# Tuning a nanobody against human Stonin-2

Human Stonin-2 (STON2) is an adaptor protein involved in endocytosis. The site considered here combines helical segments, loops and a little strand.

Target sequence: EEEITVDVRDEFSGIVSKGDNQILQHHVLTRIHILSFLSGLAECRLGLNDILVKGNEIVLRQDIMPTTTTKWIKLHECRFHGCVDEDVFHNSRVILFNPLDACRFELMRFRTVFAEKTLPFTLRTATSVNGAEVEVQSWLRMSTGFSANRDPLTQVPCENVMIRYPVPSEWVKNFRRESVLGEKSLKAKVNRGASFGSTSVSGSEPVMRVTLGTAKYEHAFNSIVWRINRLPDKNSASGHPHCFFCHLELGSDREVPSRFANHVNVEFSMPTTSASKASVRSISVEDKTDVRKWVNYSAHYSYQVALGSIW

Starting nanobody: EVQLLESGGGEVQPGGSLRLSCAASGFTFSDHFISWYRQAPGKQREWVSIISEGGDTNYAESVKGRFTISRDNAKNTLYLQMSSLRAEDTAVYYCARNSVYLEWDYFDYWGQGTLVTVKP

A model of the two together, with the target as the first chain:
Amino acid sequence: EEEITVDVRDEFSGIVSKGDNQILQHHVLTRIHILSFLSGLAECRLGLNDILVKGNEIVLRQDIMPTTTTKWIKLHECRFHGCVDEDVFHNSRVILFNPLDACRFELMRFRTVFAEKTLPFTLRTATSVNGAEVEVQSWLRMSTGFSANRDPLTQVPCENVMIRYPVPSEWVKNFRRESVLGEKSLKAKVNRGASFGSTSVSGSEPVMRVTLGTAKYEHAFNSIVWRINRLPDKNSASGHPHCFFCHLELGSDREVPSRFANHVNVEFSMPTTSASKASVRSISVEDKTDVRKWVNYSAHYSYQVALGSIW
Amino acid sequence: EVQLLESGGGEVQPGGSLRLSCAASGFTFSDHFISWYRQAPGKQREWVSIISEGGDTNYAESVKGRFTISRDNAKNTLYLQMSSLRAEDTAVYYCARNSVYLEWDYFDYWGQGTLVTVKP
Repeated sequence: EEEITVDVRDEFSGIVSKGDNQILQHHVLTRIHILSFLSGLAECRLGLNDILVKGNEIVLRQDIMPTTTTKWIKLHECRFHGCVDEDVFHNSRVILFNPLDACRFELMRFRTVFAEKTLPFTLRTATSVNGAEVEVQSWLRMSTGFSANRDPLTQVPCENVMIRYPVPSEWVKNFRRESVLGEKSLKAKVNRGASFGSTSVSGSEPVMRVTLGTAKYEHAFNSIVWRINRLPDKNSASGHPHCFFCHLELGSDREVPSRFANHVNVEFSMPTTSASKASVRSISVEDKTDVRKWVNYSAHYSYQVALGSIW
Repeated sequence: EVQLLESGGGEVQPGGSLRLSCAASGFTFSDHFISWYRQAPGKQREWVSIISEGGDTNYAESVKGRFTISRDNAKNTLYLQMSSLRAEDTAVYYCARNSVYLEWDYFDYWGQGTLVTVKP
């Protein structure tokens, strides 16, 4: 039984503006992995939606893959596994290769750009520092077209959303213990405010409240991390914010912060889609006609939301 | 400052030839895909041709076989050799750079254009 699987993974990275999260800079790194079970010396060709081959494709009908986009993309800085004939690529933009059998490997990678104008949600963050007290508030809003009022069968979710608020390593020595507050505990923490001057420096724990997901300090990231399993949630109407609040009190007045952080890190995945609209248009295997052909898409996003004088 | 300066336009008879140039400055020319676009009076801007950082090219169907795009990275200059010109090629021709690091879908820098007129 003969089979080839092509996994297309986009990795979006970038920096977005404070408040409205306009993309200030970004790039997408696309990695393509192959897993094949092909008899003999298999010679394969992979057809991508490369603008440099638009209108010039020579592909047998049997090799055409289902259409996922009408868009054509620019492939920058292509790098290839040794099994790819790079001279053929540079002469004709054909990705010709003999895959490693029964071994998942990275066939190629390239840089491209994000295909949309907006990200699935915006994150607005306000911080304040008063002596040894730090407050952070965030408002997460789904972008138009990503709200809970859309058909869930056609909407690709953001999964495993992680919002990280960096905490300087020096401040960690002054924390007592992490605390985790769910949606229901938001109202139970009423002993907080900008005037937390009555809070004991040596005995204070961070107060963290969210209306969705969980929040806690995670040593692996040196950050307070707001985690949301899936967006949109059933309560994620367009324009309706999901909120994060955090109050920190440092244990020593000798480590007075001047600013909490100049960015917030946002990370999440979107299954079954691509950030760049990179698309496999064709897969051919020389001298074979009944090969099962699979294409999987996924996208991972990791970007910074600017909070002030980043630049 | 990024600048793109087109030149080489003019009047020509049908079947004639022109060579357009686009001088680029203010960025690393050799790292970018560069395109030619054109806009005839009363019509939307249309793509004509593109060249990769490595010199690979593609063309709109309406100009294949008649136009040749090329680049000289040492001179930071893009060229469009046009031959067998037709009345429908009359347009203002623009060179355009795509950003690698800014929003993808819009060309972030355009030249002022150079007019090509093919006299019917």

All structures and binding effects described here are inferred by computation, not observed in experiments. Residues are numbered sequentially along each chain, not by an antibody scheme. Each trial alters the reference, the best design so far, in its binding loops (CDRs).

## Trial 1: valine 100 to serine

Problem: The starting nanobody has no reliable modelled position on the target, so the contacts of its Val100, in CDR3, are unknown. What does a small, polar serine do here?

Solution: The change is predicted to be tolerated, without gain. Placement remains uncertain, and the start stays the reference.

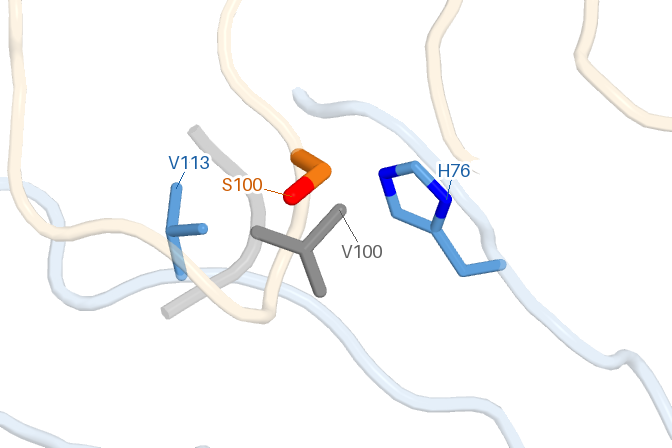
Binder valine 100 (gray) to serine (orange), with target His76 and Val113 in blue. Each close-up shows one of several predicted models, with close polar atoms joined by dashes; the text follows the consensus of the predictions, so the two can differ.

## Trial 2: valine 100 to glutamate

Problem: What if the same valine becomes a long, negatively charged glutamate?

Solution: The design ranks about the same, so the reference stands. There is still no dependable pose to interpret.

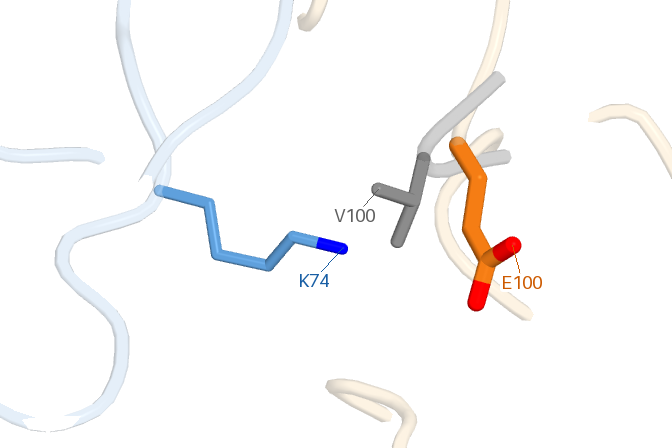
Binder valine 100 to glutamate, with target Lys74 and the old binder overlaid on the new pose.

## Trial 3: glutamate 53 to lysine

Problem: Binder Glu53, in CDR2, has no known partners in the starting design. How does reversing its charge with lysine fare?

Solution: Predicted affinity falls, and the change is dropped. Positive charge may be unwelcome here, but neither model is certain enough to show why.

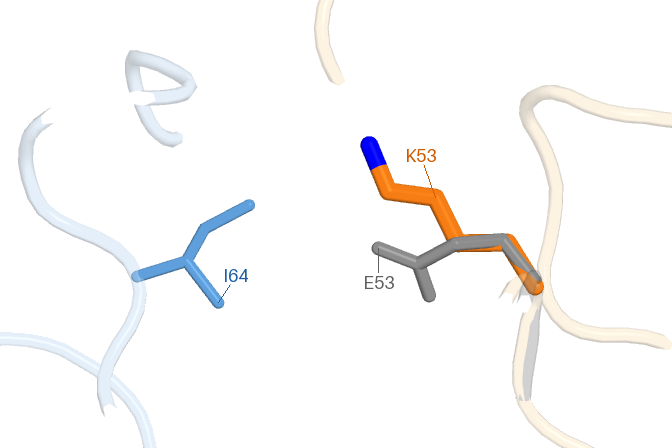
Binder glutamate 53 to lysine, overlaid on the new pose, with target Ile64.

## Trial 4: valine 100 to aspartate

Problem: Aspartate carries glutamate's charge on a shorter side chain. What happens when it replaces binder Val100?

Solution: The design ranks better and becomes the reference. The nanobody now adopts a credible pose, yet Asp100 has no consistent target partner, so its contacts do not explain the gain. Charge alone seems insufficient, since glutamate made no difference.

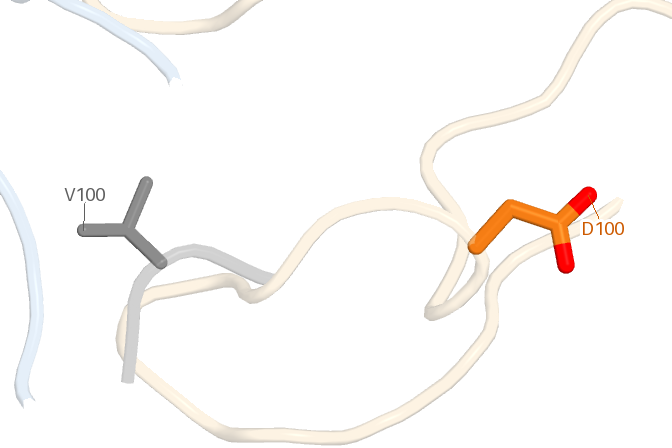
Binder valine 100 to aspartate, overlaid on the new pose, with no target residue near enough to draw.

## Trial 5: asparagine 58 to histidine

Problem: In CDR2, Asn58 rests against target Leu52 and hydrogen-bonds to the backbone of Leu52 and Lys54. How does histidine compare?

Solution: It gives a far poorer predicted binder with no trustworthy pose, so Asn58 stays. The bulkier ring probably cannot reproduce the amide's fit against the target backbone.

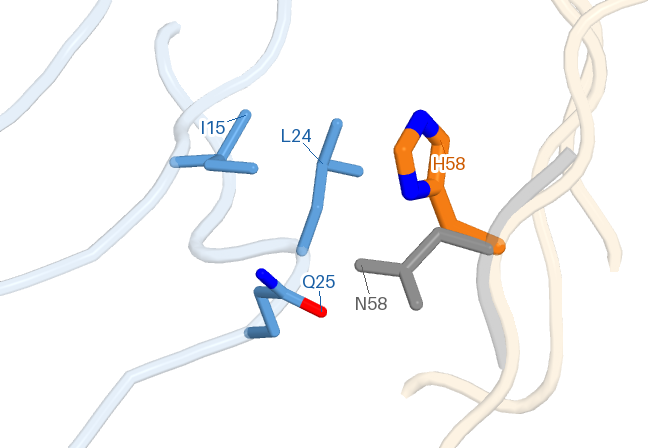
Binder asparagine 58 to histidine, overlaid on the new pose, with target Ile15, Leu24 and Gln25.

## Trial 6: asparagine 98 to glutamate, tyrosine 101 to aspartate

Problem: In CDR3, Asn98 grazes target Lys74, while Tyr101 makes no lasting contact. What if they become glutamate and aspartate, respectively?

Solution: The predicted effect is neutral, and neither change is kept. Glu98 forms a salt bridge with Lys74, while Asp101 stays unengaged. The pose shifts, adding contacts with target Leu52, Asn56 and Phe114. Extra contacts need not improve a prediction.

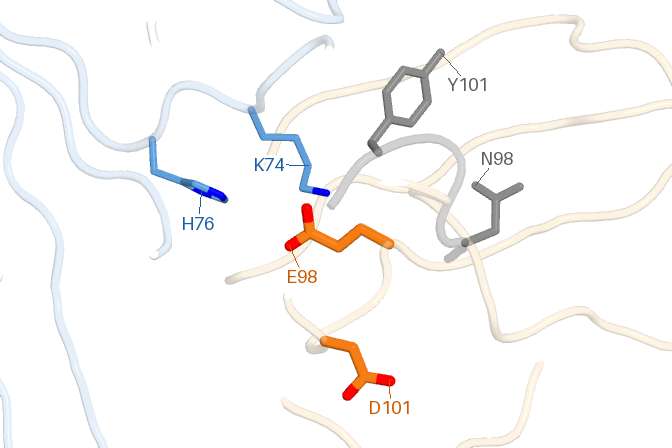
Binder asparagine 98 to glutamate and tyrosine 101 to aspartate, overlaid on the new pose, with target Lys74 and His76.

## Trial 7: aspartate 56 to arginine

Problem: Asp56, in CDR2, hydrogen-bonds to target His90 and forms a salt bridge with target Arg93. What does arginine do in its place?

Solution: The change is predicted to be severely damaging and is discarded. The pose becomes uncertain, plausibly because attraction to Arg93 turns into repulsion.

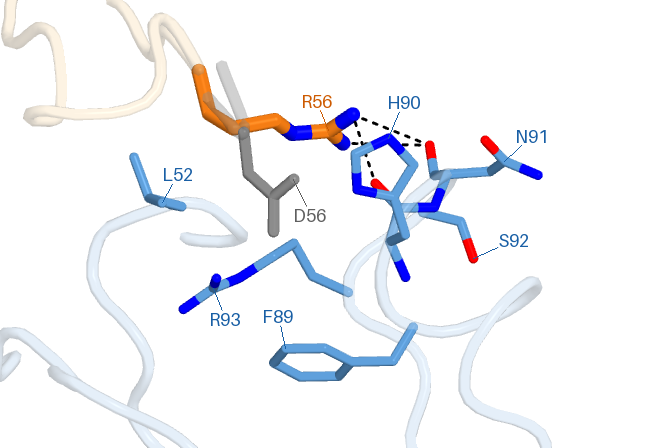
Binder aspartate 56 to arginine, with target Leu52 and Phe89 through Arg93.

## Trial 8: aspartate 56 to glutamate

Problem: Glutamate keeps the charge that binder Asp56 offers target His90 and Arg93, adding one carbon. How does it rank?

Solution: Far worse, with no reliable placement, so Asp56 remains. This spot appears to need aspartate's short reach as well as its charge.

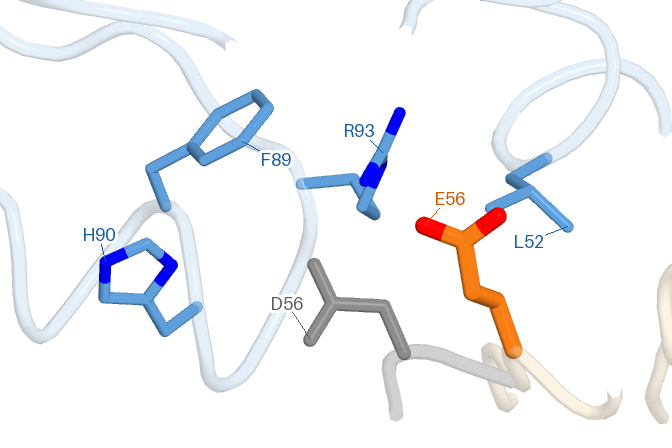
Binder aspartate 56 to glutamate, with target Leu52, Phe89, His90 and Arg93.

## Trial 9: asparagine 98 to serine, tryptophan 104 to histidine

Problem: Binder Asn98 brushes target Lys74, and Trp104, also in CDR3, lies against target Val113. What follows from shrinking them to serine and histidine?

Solution: The pair is predicted to be tolerated, leaving the reference unchanged. Ser98 only skims Lys74, and His104 has no stable partner. The nanobody shifts, gaining some contacts and losing others, which may balance out.

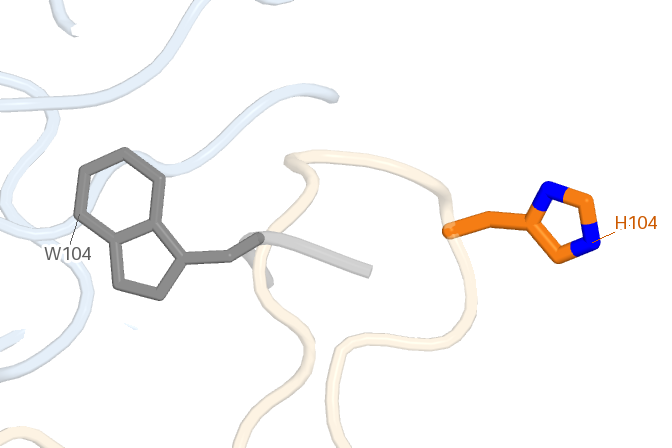
Binder tryptophan 104 to histidine, overlaid on the new pose, with no target residue near enough to draw.

## Trial 10: phenylalanine 33 to tyrosine, asparagine 98 to aspartate

Problem: Phe33, in CDR1, nestles among target Ile51, Leu52, Lys74 and His76, while binder Asn98 just reaches Lys74. What do tyrosine at 33 and aspartate at 98 bring?

Solution: Predicted affinity rises, and both enter the reference. In a shifted pose, Tyr33 keeps most of the ring's contacts and hydrogen-bonds to the backbone of target Leu75. Asp98 forms a salt bridge with Lys74. Either could help, but their effects cannot be separated, and a similar bridge accompanied no net gain in trial 6.

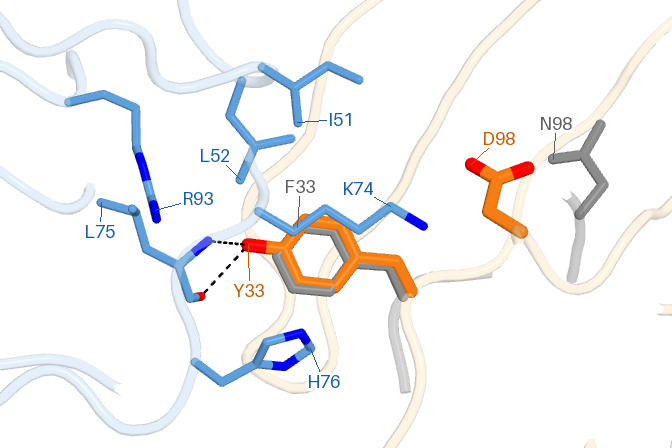
Binder phenylalanine 33 to tyrosine and asparagine 98 to aspartate, with target Ile51, Leu52, Lys74, Leu75, His76 and Arg93.

## Trial 11: tyrosine 33 to histidine, aspartate 98 to asparagine

Problem: Binder Tyr33 bonds to the target's Leu75 backbone, and Asp98 pairs with target Lys74. How do histidine at 33 and asparagine at 98 compare?

Solution: The predicted effect is strongly negative, no convincing pose remains, and both are rejected. Asn98 supported a pose alongside Phe33, so suspicion falls on histidine, whose smaller, more polar ring may pack poorly.

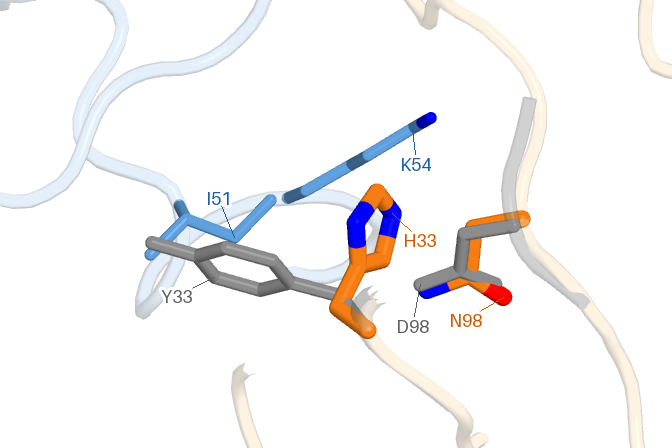
Binder tyrosine 33 to histidine and aspartate 98 to asparagine, overlaid on the new pose, with target Ile51 and Lys54.

## Trial 12: aspartate 98 to asparagine, aspartate 100 to serine

Problem: Binder Asp98 bridges to target Lys74, while Asp100 lightly touches target Val113. What if they become asparagine and serine?

Solution: Predicted affinity falls steeply, and the reference holds. The nanobody can no longer be placed reliably. Removing both charges may weaken attraction to the surface around Lys74, though neither change is isolated here.

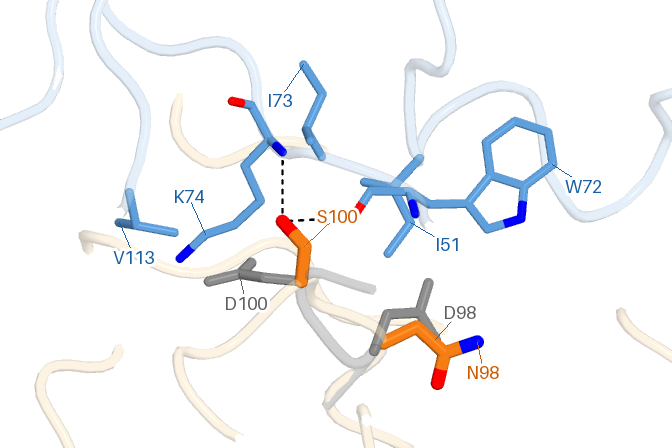
Binder aspartate 98 to asparagine and aspartate 100 to serine, overlaid on the new pose, with target Ile51, Trp72, Ile73, Lys74 and Val113.

## Trial 13: leucine 102 to proline

Problem: Leu102, in CDR3, leans on target Ile73, Val113 and Ala115. What does proline, which restricts the backbone, do here?

Solution: The change is predicted to be advantageous and joins the reference. Pro102 sits against target Lys71 and Ala115. Binder Asp100 gains a hydrogen bond to target His76, and binder Tyr101 meets Val113. Proline may hold the loop in a shape that engages its neighbours.

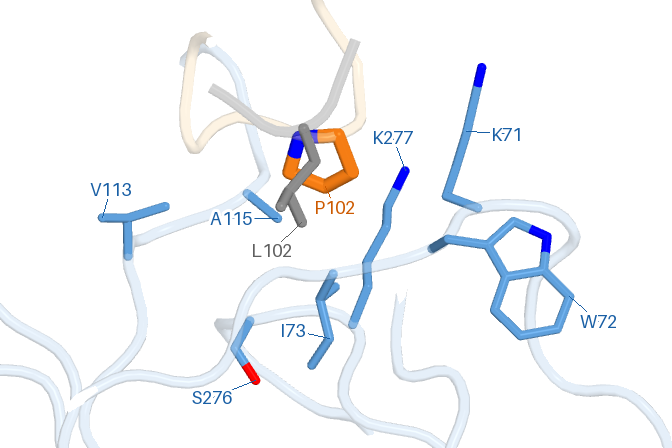
Binder leucine 102 to proline, with target residues including Lys71, Ile73, Val113 and Ala115.

## Trial 14: glutamate 53 to asparagine, tyrosine 101 to valine

Problem: Binder Glu53 hydrogen-bonds to target His76, and Tyr101 lies against target His26 and Val113. How do asparagine at 53 and valine at 101 fare?

Solution: The design ranks far worse and is set aside. Asn53 has no steady partner, while Val101 still touches Val113 and bonds to His26 through its backbone. The pose shifts, and despite new bonds elsewhere, binder Asp56 and Asp100 lose their hydrogen bonds to target His90 and His76. These losses may explain the fall, and either change could be responsible.

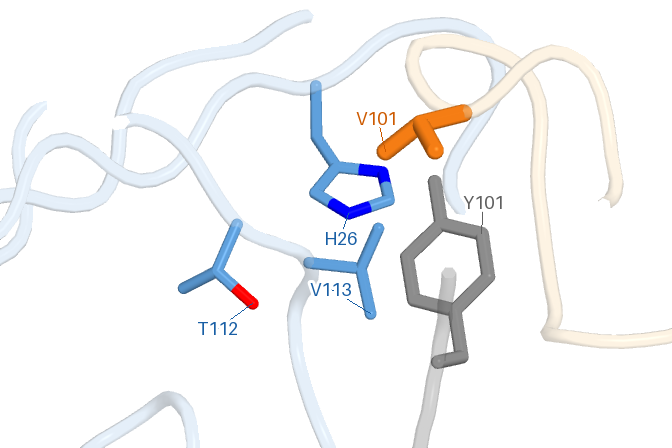
Binder tyrosine 101 to valine, overlaid on the new pose, with target His26, Thr112 and Val113.

## The final design

The best design comes from trial 13 and differs from the start by Tyr33, Asp98, Asp100 and Pro102. It is a far better predicted binder, with an interface modelled at moderate confidence.

Final sequence: EVQLLESGGGEVQPGGSLRLSCAASGFTFSDHYISWYRQAPGKQREWVSIISEGGDTNYAESVKGRFTISRDNAKNTLYLQMSSLRAEDTAVYYCARDSDYPEWDYFDYWGQGTLVTVKP

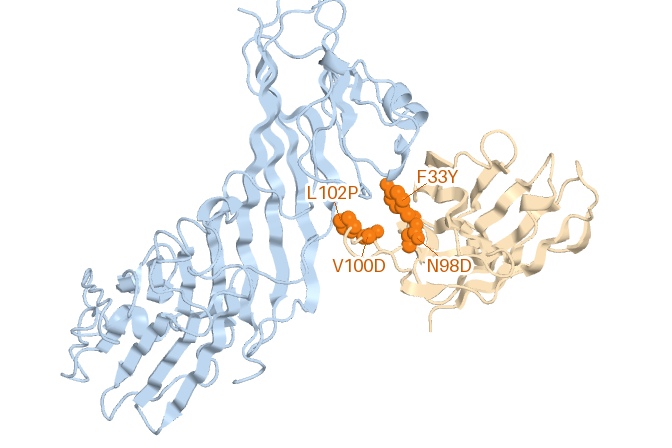
The final complex, with the target pale blue, the binder pale orange and side chains that differ from the start as orange spheres.

## What Stonin-2 wants from a binder

The predictions favor an aromatic ring at binder position 33, where tyrosine packs among target Ile51, Leu52, Lys74 and His76 and bonds to the Leu75 backbone. In CDR2, they favor short polar side chains: Asp56 for target His90 and Arg93, and Asn58 for the target backbone near Lys54.

Acidic residues appear to suit this site. Binder Glu53 and Asp100 engage target His76, Asp98 lies against target Lys74, and Glu103 pairs with target Lys277. Proline is favored at 102, beside a Tyr101 that covers target His26 and Val113.

The predictions argue against positive charge at 53 or 56, a longer acid at 56, and histidine at 58. Paired changes also caution against histidine at 33, neutralizing both 98 and 100, and giving up Glu53 and Tyr101 together.